# Reading mutations in a minibinder against ketol-acid reductoisomerase

A lone lysine stands among the mostly nonpolar residues of this site on the N-terminal Rossmann domain of ketol-acid reductoisomerase (KARI) from Mycobacterium tuberculosis. A 64-residue minibinder meets the site with two helices and the loop between them. All the structures and binding effects described here are computed, with no measurement behind them.

Target sequence: LEMFYDDDADLSIIQGRKVGVIGYGSQGHAHSLSLRDSGVQVRVGLKQGSRSRPKVEEQGLDVDTPAEVAKWADVVMVLAPDTAQAEIFAGDIEPNLKPGDALFFGHGLNVHFGLIKPPADVAVAMVAPKGPGHLVRRQFVDGKGVPCLVAVEQDPRGDGLALALSYAKAIGGTRAGVIKT

Starting binder: MTEREKEAYLRFLEFGFKDLPKEVKRYVIKNALLAGYTKEDLIEFMKEKASPENFEEFLKELNQ

Backbone model:
């Protein structure tokens, strides 16, 4: 196993991408705000009528449906509840994925792949902060971080690790340490 | 081992340790000990900083 730090990640990589964050629980809140603070273009994907939409709008973040966000984004981070991910993927994300897009998850790639089969021409990776979302956000604001695991499951263009590390840096993970599994 | 590296292992013990894969749990503990922390140091640290669930899982792994 190998540990990565800030010096091992290039923030400009994720800054050059459009990131759609699907879901706005504690992790979605933390990722969205910290990515934006790191200079990343971010939109939040939530169903019409979601009770979380006012919370996103209150923070000044752009919100749209998961389908519109997936169409706009070239990196889609799936942070919806586990029980909803397969339905959202099949109905909203998968039809809008483009060759060269990346599909990211916040945990448990094996569980998600049992229910989700991504197209072969997109990158697939996990970026998993090892702490609750409120702590991930608070540590970031304080100039610190919560350590992360990253894993690259599918990497058709060969840049999946660099992209995952850049994302982890943008949410503060490389300040504390990132292990690639 | 640098101070940054030592701190990273402590952060992995403190945050989300119970949810790490077993291989990663062992790697973190091994490297914290190689960094020069005693088992007693790590127990005291975890008792003060970590959640009860992380601390319980750490003790289970430490007994291997």
């Amino acid at each position: 196993l190998e540990m990565f730090y800030d010096d091992d990640a290039d923030l400009s990589i994720i800054q050059g991408r459009k990131v759609g964050v699907i879901g706005y629980g504690s992790q979605g809140h933390a990722h969205s705000l910290s990515l934006r603070d790191s200079g990343v273009q971010v939109r939040v994907g939530l169903k019409q009528g979601s009770r979380s939409r006012p919370k996103v709008e209150e923070q000044g973040l752009d919100v749209d449906t998961p389908a519109e966000v997936a169409k706009w984004a070239d990196v889609v981070m799936v942070l919806a509840p586990d029980t909803a991910q397969a339905e959202i993927f099949a109905g909203d994300i998968e039809p809008n994925l483009k060759p060269g897009d990346a599909l990211f998850f916040g945990h448990g790639l094996n569980v998600h792949f049992g229910l989700i089969k991504p197209p072969a021409d997109v990158a697939v990776a996990m970026v998993a902060p090892k702490g609750p979302g409120h702590l991930v956000r608070r540590q970031f604001v304080d100039g610190k971080g919560v350590p992360c695991l990253v894993a690259v499951e599918q990497d058709p263009r060969g840049d999946g690790l660099a992209l995952a590390l850049s994302y982890a840096k943008a949410i503060g993970g490389t300040r504390a340490g990132v292990i690639k599994t | 081992m640098t101070e940054r590296e030592k701190e990273a292992y402590l952060r992995f013990l403190e945050f989300g340790f119970k949810d790490l894969p077993k291989e990663v749990k062992r790697y973190v503990i091994k490297n914290a000990l190689l960094a020069g922390y005693t088992k007693e140091d790590l127990i005291e640290f975890m008792k003060e900083k970590a959640s009860p669930e992380n601390f319980e899982e750490f003790l289970k792994e430490l007994n291997q």

The binder's first helix lays F12 across target M3, P147, C148, L149, G177 and I179, with binder F15 alongside. In the loop, binder G16 makes a backbone-to-backbone hydrogen bond with the target lysine, K130. The second helix covers target L1 and I179. Each design is built on and compared with the reference, the best binder so far.

## Design 1: F15->I

What happens when a branched aliphatic side chain replaces the ring at the end of the first helix?

Prediction: F15->I ranks higher and becomes the reference. Binder F15 rests against target L135, V146 and P147, whereas isoleucine keeps only L135 and P147. Both side chains suit a nonpolar patch, and the contacts alone do not explain the gain.

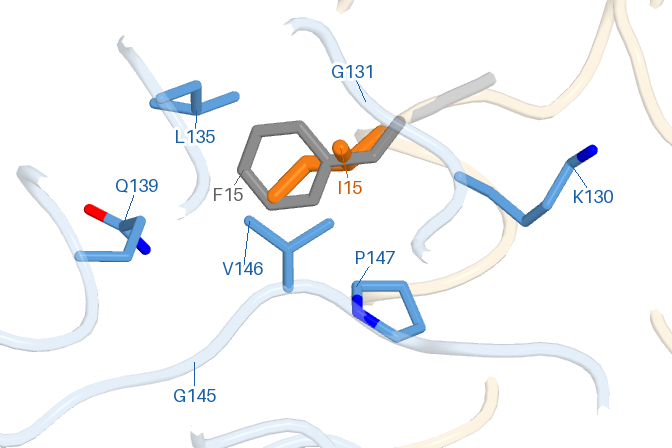
F15->I near target L135, V146 and P147, with the old side chain gray, the new one orange and target residues blue. These views use one predicted model apiece and draw its polar contacts as dashes; the discussion ignores those that don't recur across predictions.

## Design 2: I15->W/Y27->F

How does the binder fare with an indole at position 15 and no hydroxyl on the ring at position 27?

Prediction: I15->W/Y27->F is strongly favored by the calculation, and both mutations pass into the reference. Binder W15 keeps target L135 and P147 and adds V146 and Q139. On the second helix, F27 lies against target L1 and I179 as the tyrosine does.

Elsewhere, binder F12 trades target G177 for K130, binder R11 leaves target A176, and binder R4 loses its salt bridge to target D7. The indole's broader coverage is a plausible source of the gain, though this pair alone cannot apportion credit.

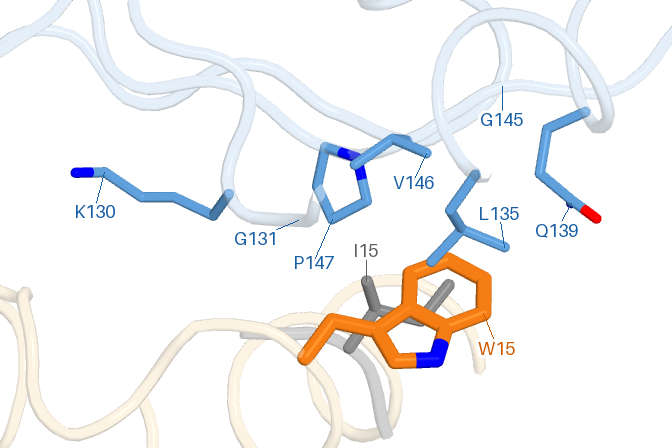
I15->W beside target L135, Q139, V146 and P147.

## Design 3: W15->A/G16->Y

What if position 15 shrinks to a methyl group while the neighboring loop glycine gains a ring?

Prediction: W15->A/G16->Y ranks far lower. The reference has W15 spread over the patch around target L135 and G16 close to target K130, but the mutant cannot be placed reliably. Losing the indole, crowding the loop or both could be responsible.

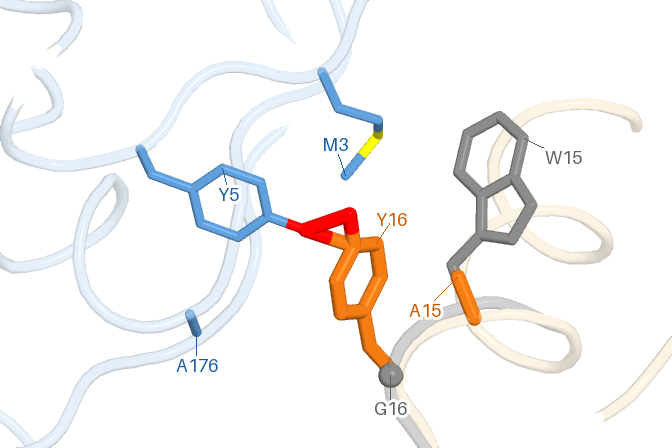
W15->A/G16->Y with the old binder laid onto the new pose, showing target M3, Y5 and A176.

## Design 4: W15->L

How does leucine compare with tryptophan at the end of the first helix?

Prediction: The calculation strongly disfavors W15->L. Leucine holds on to target L135 but gives up Q139, V146 and P147. Binder R11 shifts from target P147 to a hydrogen bond with the G145 backbone, and binder R4 regains its salt bridge to target D7. Nonpolar character alone seems insufficient here, with reach and shape probably mattering too.

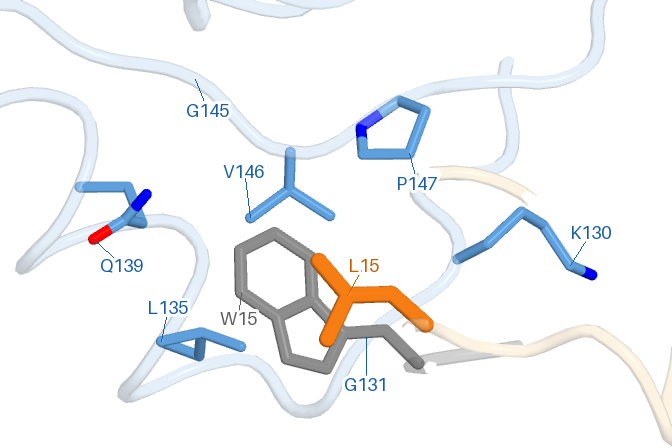
W15->L with target L135, Q139, V146 and P147.

## Design 5: V28->L

What does an extra carbon do at position 28 of the second helix?

Prediction: V28->L ranks much lower. Binder V28 only grazes target I179, while leucine sits firmly against it. Other contacts rearrange: binder F12 loses target L149, binder R4 loses target Y5, and binder W15 exchanges target Q139 for G131 and P132. The larger side chain may gain its local contact by shifting the rest of the interface.

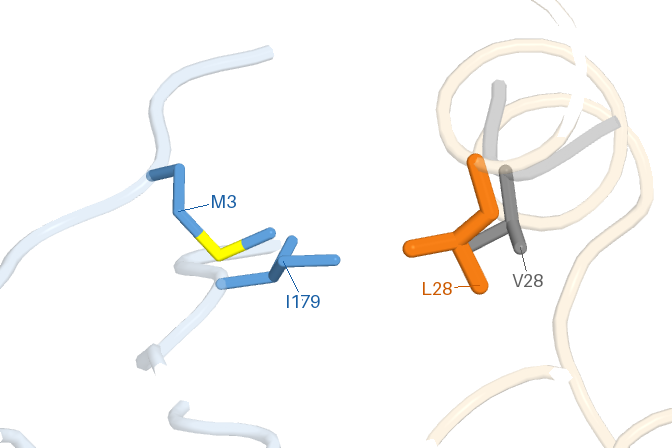
V28->L next to target M3 and I179.

## Design 6: W15->T/D19->W

What follows when threonine takes position 15 and tryptophan appears in the loop?

Prediction: W15->T/D19->W is heavily disfavored. Binder T15 hydrogen bonds to the backbone of target K130 and retains L135, but loses Q139, V146 and P147. Binder W19 merely brushes target K130, as the aspartate does. The new indole apparently finds no surface to replace the one vacated, although neither mutation is tested alone.

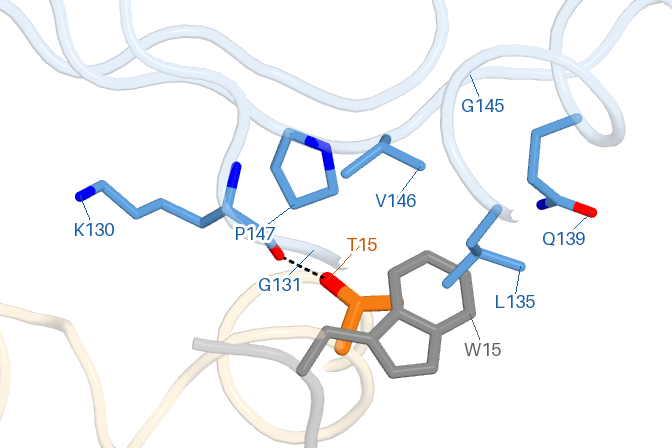
W15->T among target K130, L135, Q139, V146 and P147.

## Design 7: R4->K

Does it matter which positive side chain sits near the start of the first helix?

Prediction: R4->K ranks about level with the reference, which keeps R4. Both residues lean on target Y5. Each has a long, flexible stem that can lie against a ring, which may explain the tolerance.

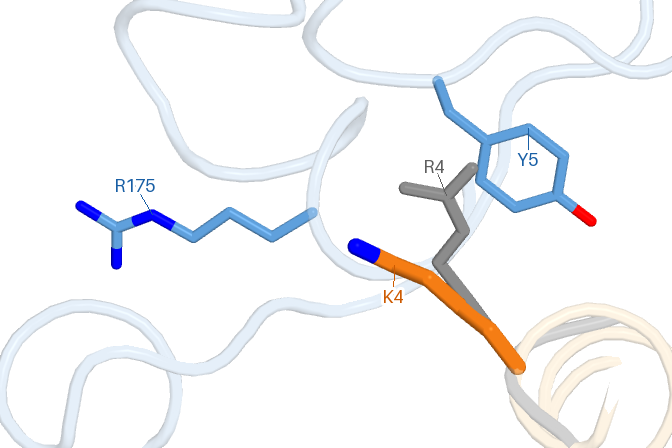
R4->K near target Y5 and R175.

## Design 8: E5->L/V24->T

What comes of making the first helix less polar at position 5 and the second more polar at position 24?

Prediction: E5->L/V24->T ranks far below the reference. Binder L5 keeps the glutamate's contact with target Y5 and adds M3. Binder T24, like valine, only skims target L1, L149, I179 and T181. These contacts do not account for the drop. A hydroxyl in largely nonpolar surroundings could be costly, but so could removing the charge at position 5.

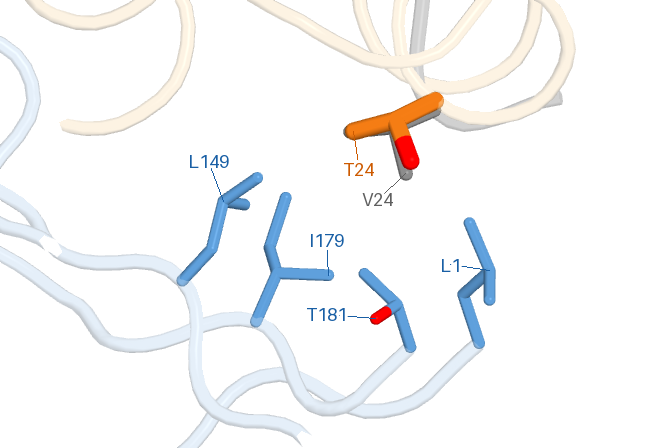
V24->T with target L1, L149, I179 and T181.

## Design 9: V24->M

How does a longer nonpolar side chain behave at position 24?

Prediction: V24->M is strongly disfavored by the calculation. Valine sits just within reach of target L1, L149, I179 and T181, and with methionine no dependable arrangement of the complex emerges. Light contact need not mean spare room, and this position may prefer something both compact and nonpolar.

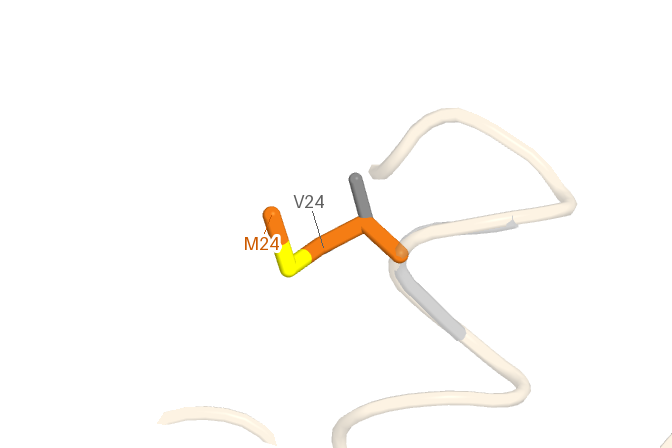
V24->M with the old binder laid onto the new pose and no target residue close enough to draw.

## Design 10: R4->K/K22->R

What is the effect of two swaps that preserve charge, one in each helix?

Prediction: R4->K/K22->R leaves the ranking essentially unchanged, and neither mutation is kept. Binder position 4 still meets target Y5, while position 22 has no lasting target contact with either side chain. Binder F12 exchanges target K130 for G177, suggesting that this particular shift matters little.

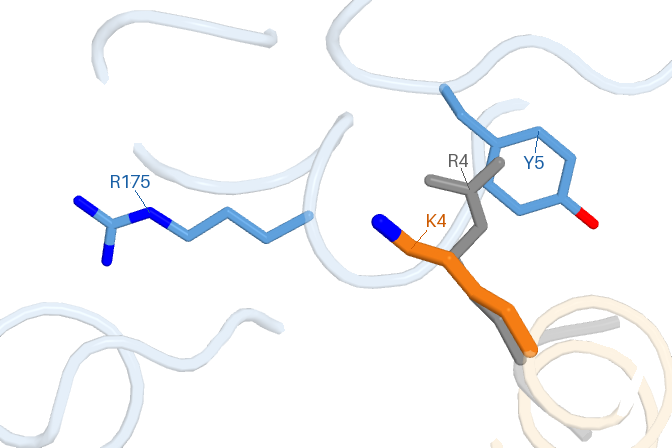
The R4->K mutation of this pair, beside target Y5 and R175.

## Design 11: G16->S

What happens when the loop glycine acquires a small polar side chain?

Prediction: G16->S ranks much lower. Binder G16 lies close to target K130, whereas the serine variant has no trustworthy placement on the target. Glycine allows close approaches and backbone angles that other residues resist, and the loop may need either property. The same cost could contribute to design 3.

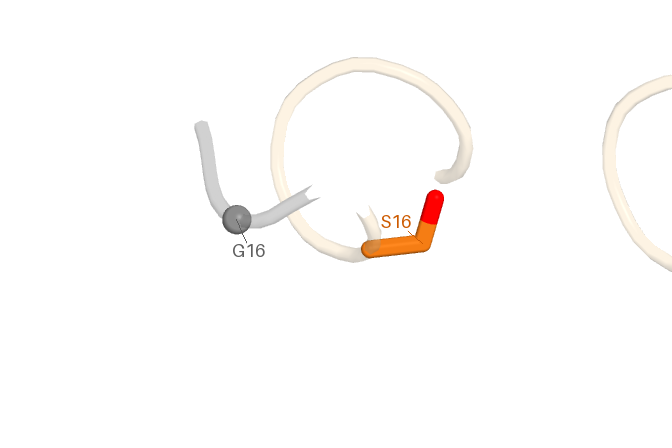
G16->S with the old binder overlaid on the new pose and no target residue near enough to show.

## Design 12: E5->D

What changes when the acid at position 5 of the first helix is one carbon shorter?

Prediction: E5->D is slightly favored and joins W15 and F27 in the reference. Binder E5 rests against target Y5, while D5 forms a hydrogen bond with it. The shorter side chain probably positions its carboxylate better while keeping the same charge.

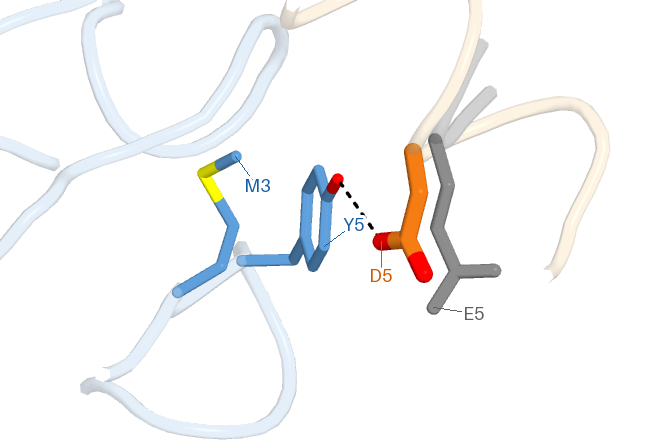
E5->D beside target M3 and Y5.

## Design 13: R4->Y/F12->V

How does the first helix respond to gaining a ring at position 4 and losing one at position 12?

Prediction: The calculation heavily disfavors R4->Y/F12->V. In the reference, binder R4 meets target Y5, and binder F12 spans target M3, K130, P147, C148, L149 and I179. The mutant's position is too uncertain to assign contacts. Valine is probably too small to cover that central surface, though the effect of Y4 cannot be separated out.

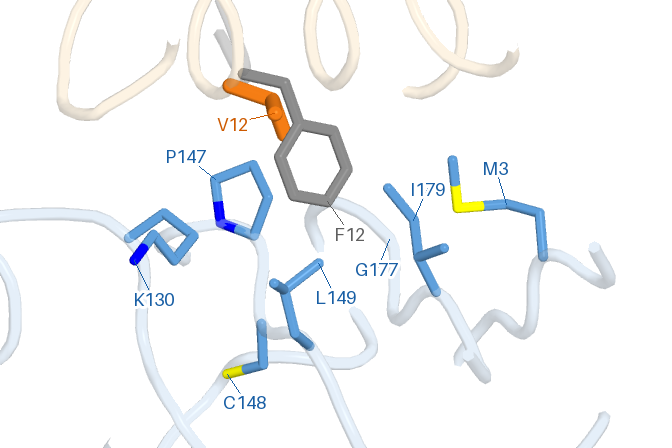
F12->V among target M3, K130, P147, C148, L149 and I179.

## Design 14: D5->I/W15->Q

What if position 5 turns nonpolar while position 15 takes an amide?

Prediction: D5->I/W15->Q ranks far lower. The pair removes both the carboxylate that bonds to target Y5 and the indole that covers target L135, Q139, V146 and P147, and no reliable complex results. Design 4 suggests that losing W15 could be enough, but either mutation may contribute.

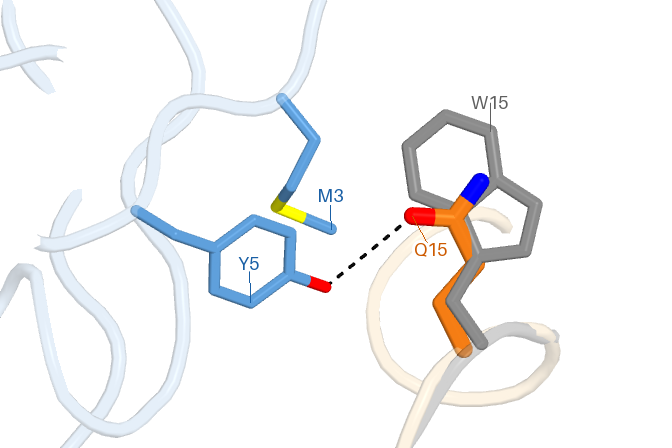
W15->Q with the old binder laid onto the new pose, showing target M3 and Y5.

## Design 15: W15->E

How does a negative charge fare at position 15?

Prediction: W15->E is strongly disfavored. Where tryptophan lies firmly on the patch, glutamate only grazes target K130, L135, G145, V146 and P147, forming no salt bridge with the lysine. Binder R11 also loses target P147, and binder F12 loses target K130 and L149. A carboxylate is costly to take out of water, and this mostly nonpolar surface seems to offer little in return.

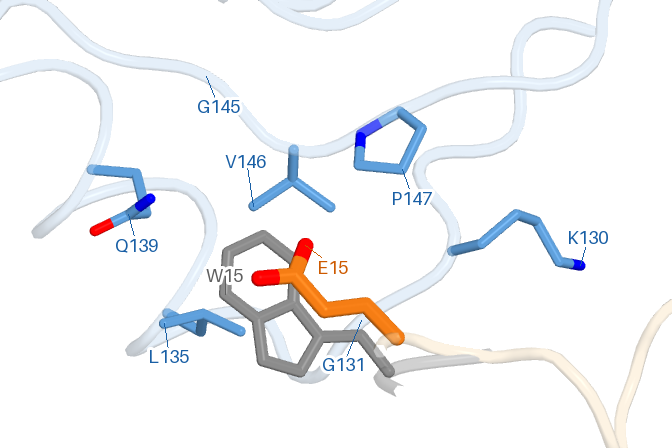
W15->E near target K130, L135, G145, V146 and P147.

## Design 16: F27->Y

What does restoring the hydroxyl at position 27 do?

Prediction: F27->Y is neither clearly favored nor disfavored, so F27 stays. Both rings rest on target L1 and I179, and tyrosine adds a hydrogen bond to the L1 backbone, perhaps merely replacing one with water. This near tie points to W15 as the main source of the gain in design 2.

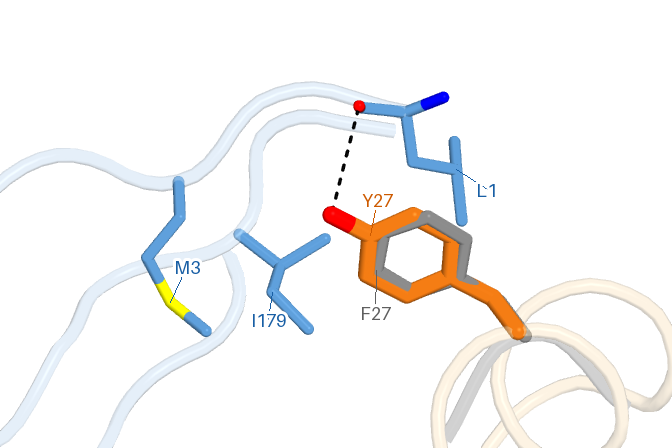
F27->Y with target L1, M3 and I179.

## The resulting binder

Design 12 is the best overall. It carries E5->D/F15->W/Y27->F relative to the starting binder and ranks far higher, with a confidently predicted interface.

Final binder: MTERDKEAYLRFLEWGFKDLPKEVKRFVIKNALLAGYTKEDLIEFMKEKASPENFEEFLKELNQ

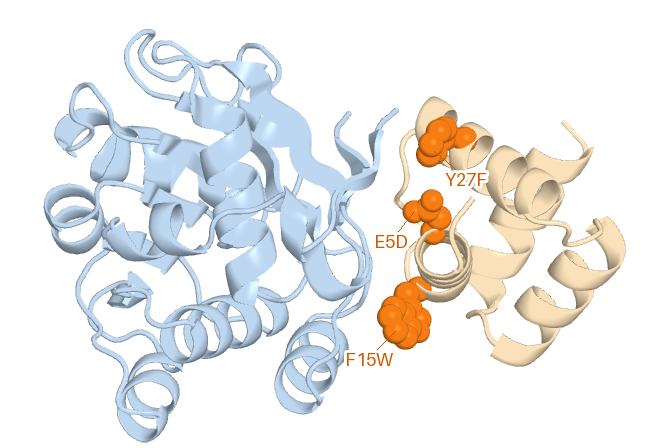
The final complex, with the target pale blue, the binder pale orange and the changed side chains D5, W15 and F27 as orange spheres.

## What this target wants from a binder

The predictions favor two aromatic side chains on the first helix. Tryptophan at position 15 covers target L135, Q139, V146 and P147, and every design with a smaller residue there ranks lower. Phenylalanine at position 12 spans the surface from target M3 to L149, although its only replacement comes paired with another mutation.

In the loop, the predictions favor glycine at position 16. The final model has binder G16 and D19 making backbone hydrogen bonds with target K130, while binder L20 and P21 cover target L149. On the second helix, compact valines are preferred at positions 24 and 28, and either phenylalanine or tyrosine serves at position 27. Beside target Y5, aspartate at binder position 5 has a slight edge over glutamate, and position 4 accepts arginine or lysine.

The changes to avoid, by these predictions, are replacing W15, giving G16 a side chain and enlarging V24 or V28. A new contact is best judged together with whatever it displaces elsewhere.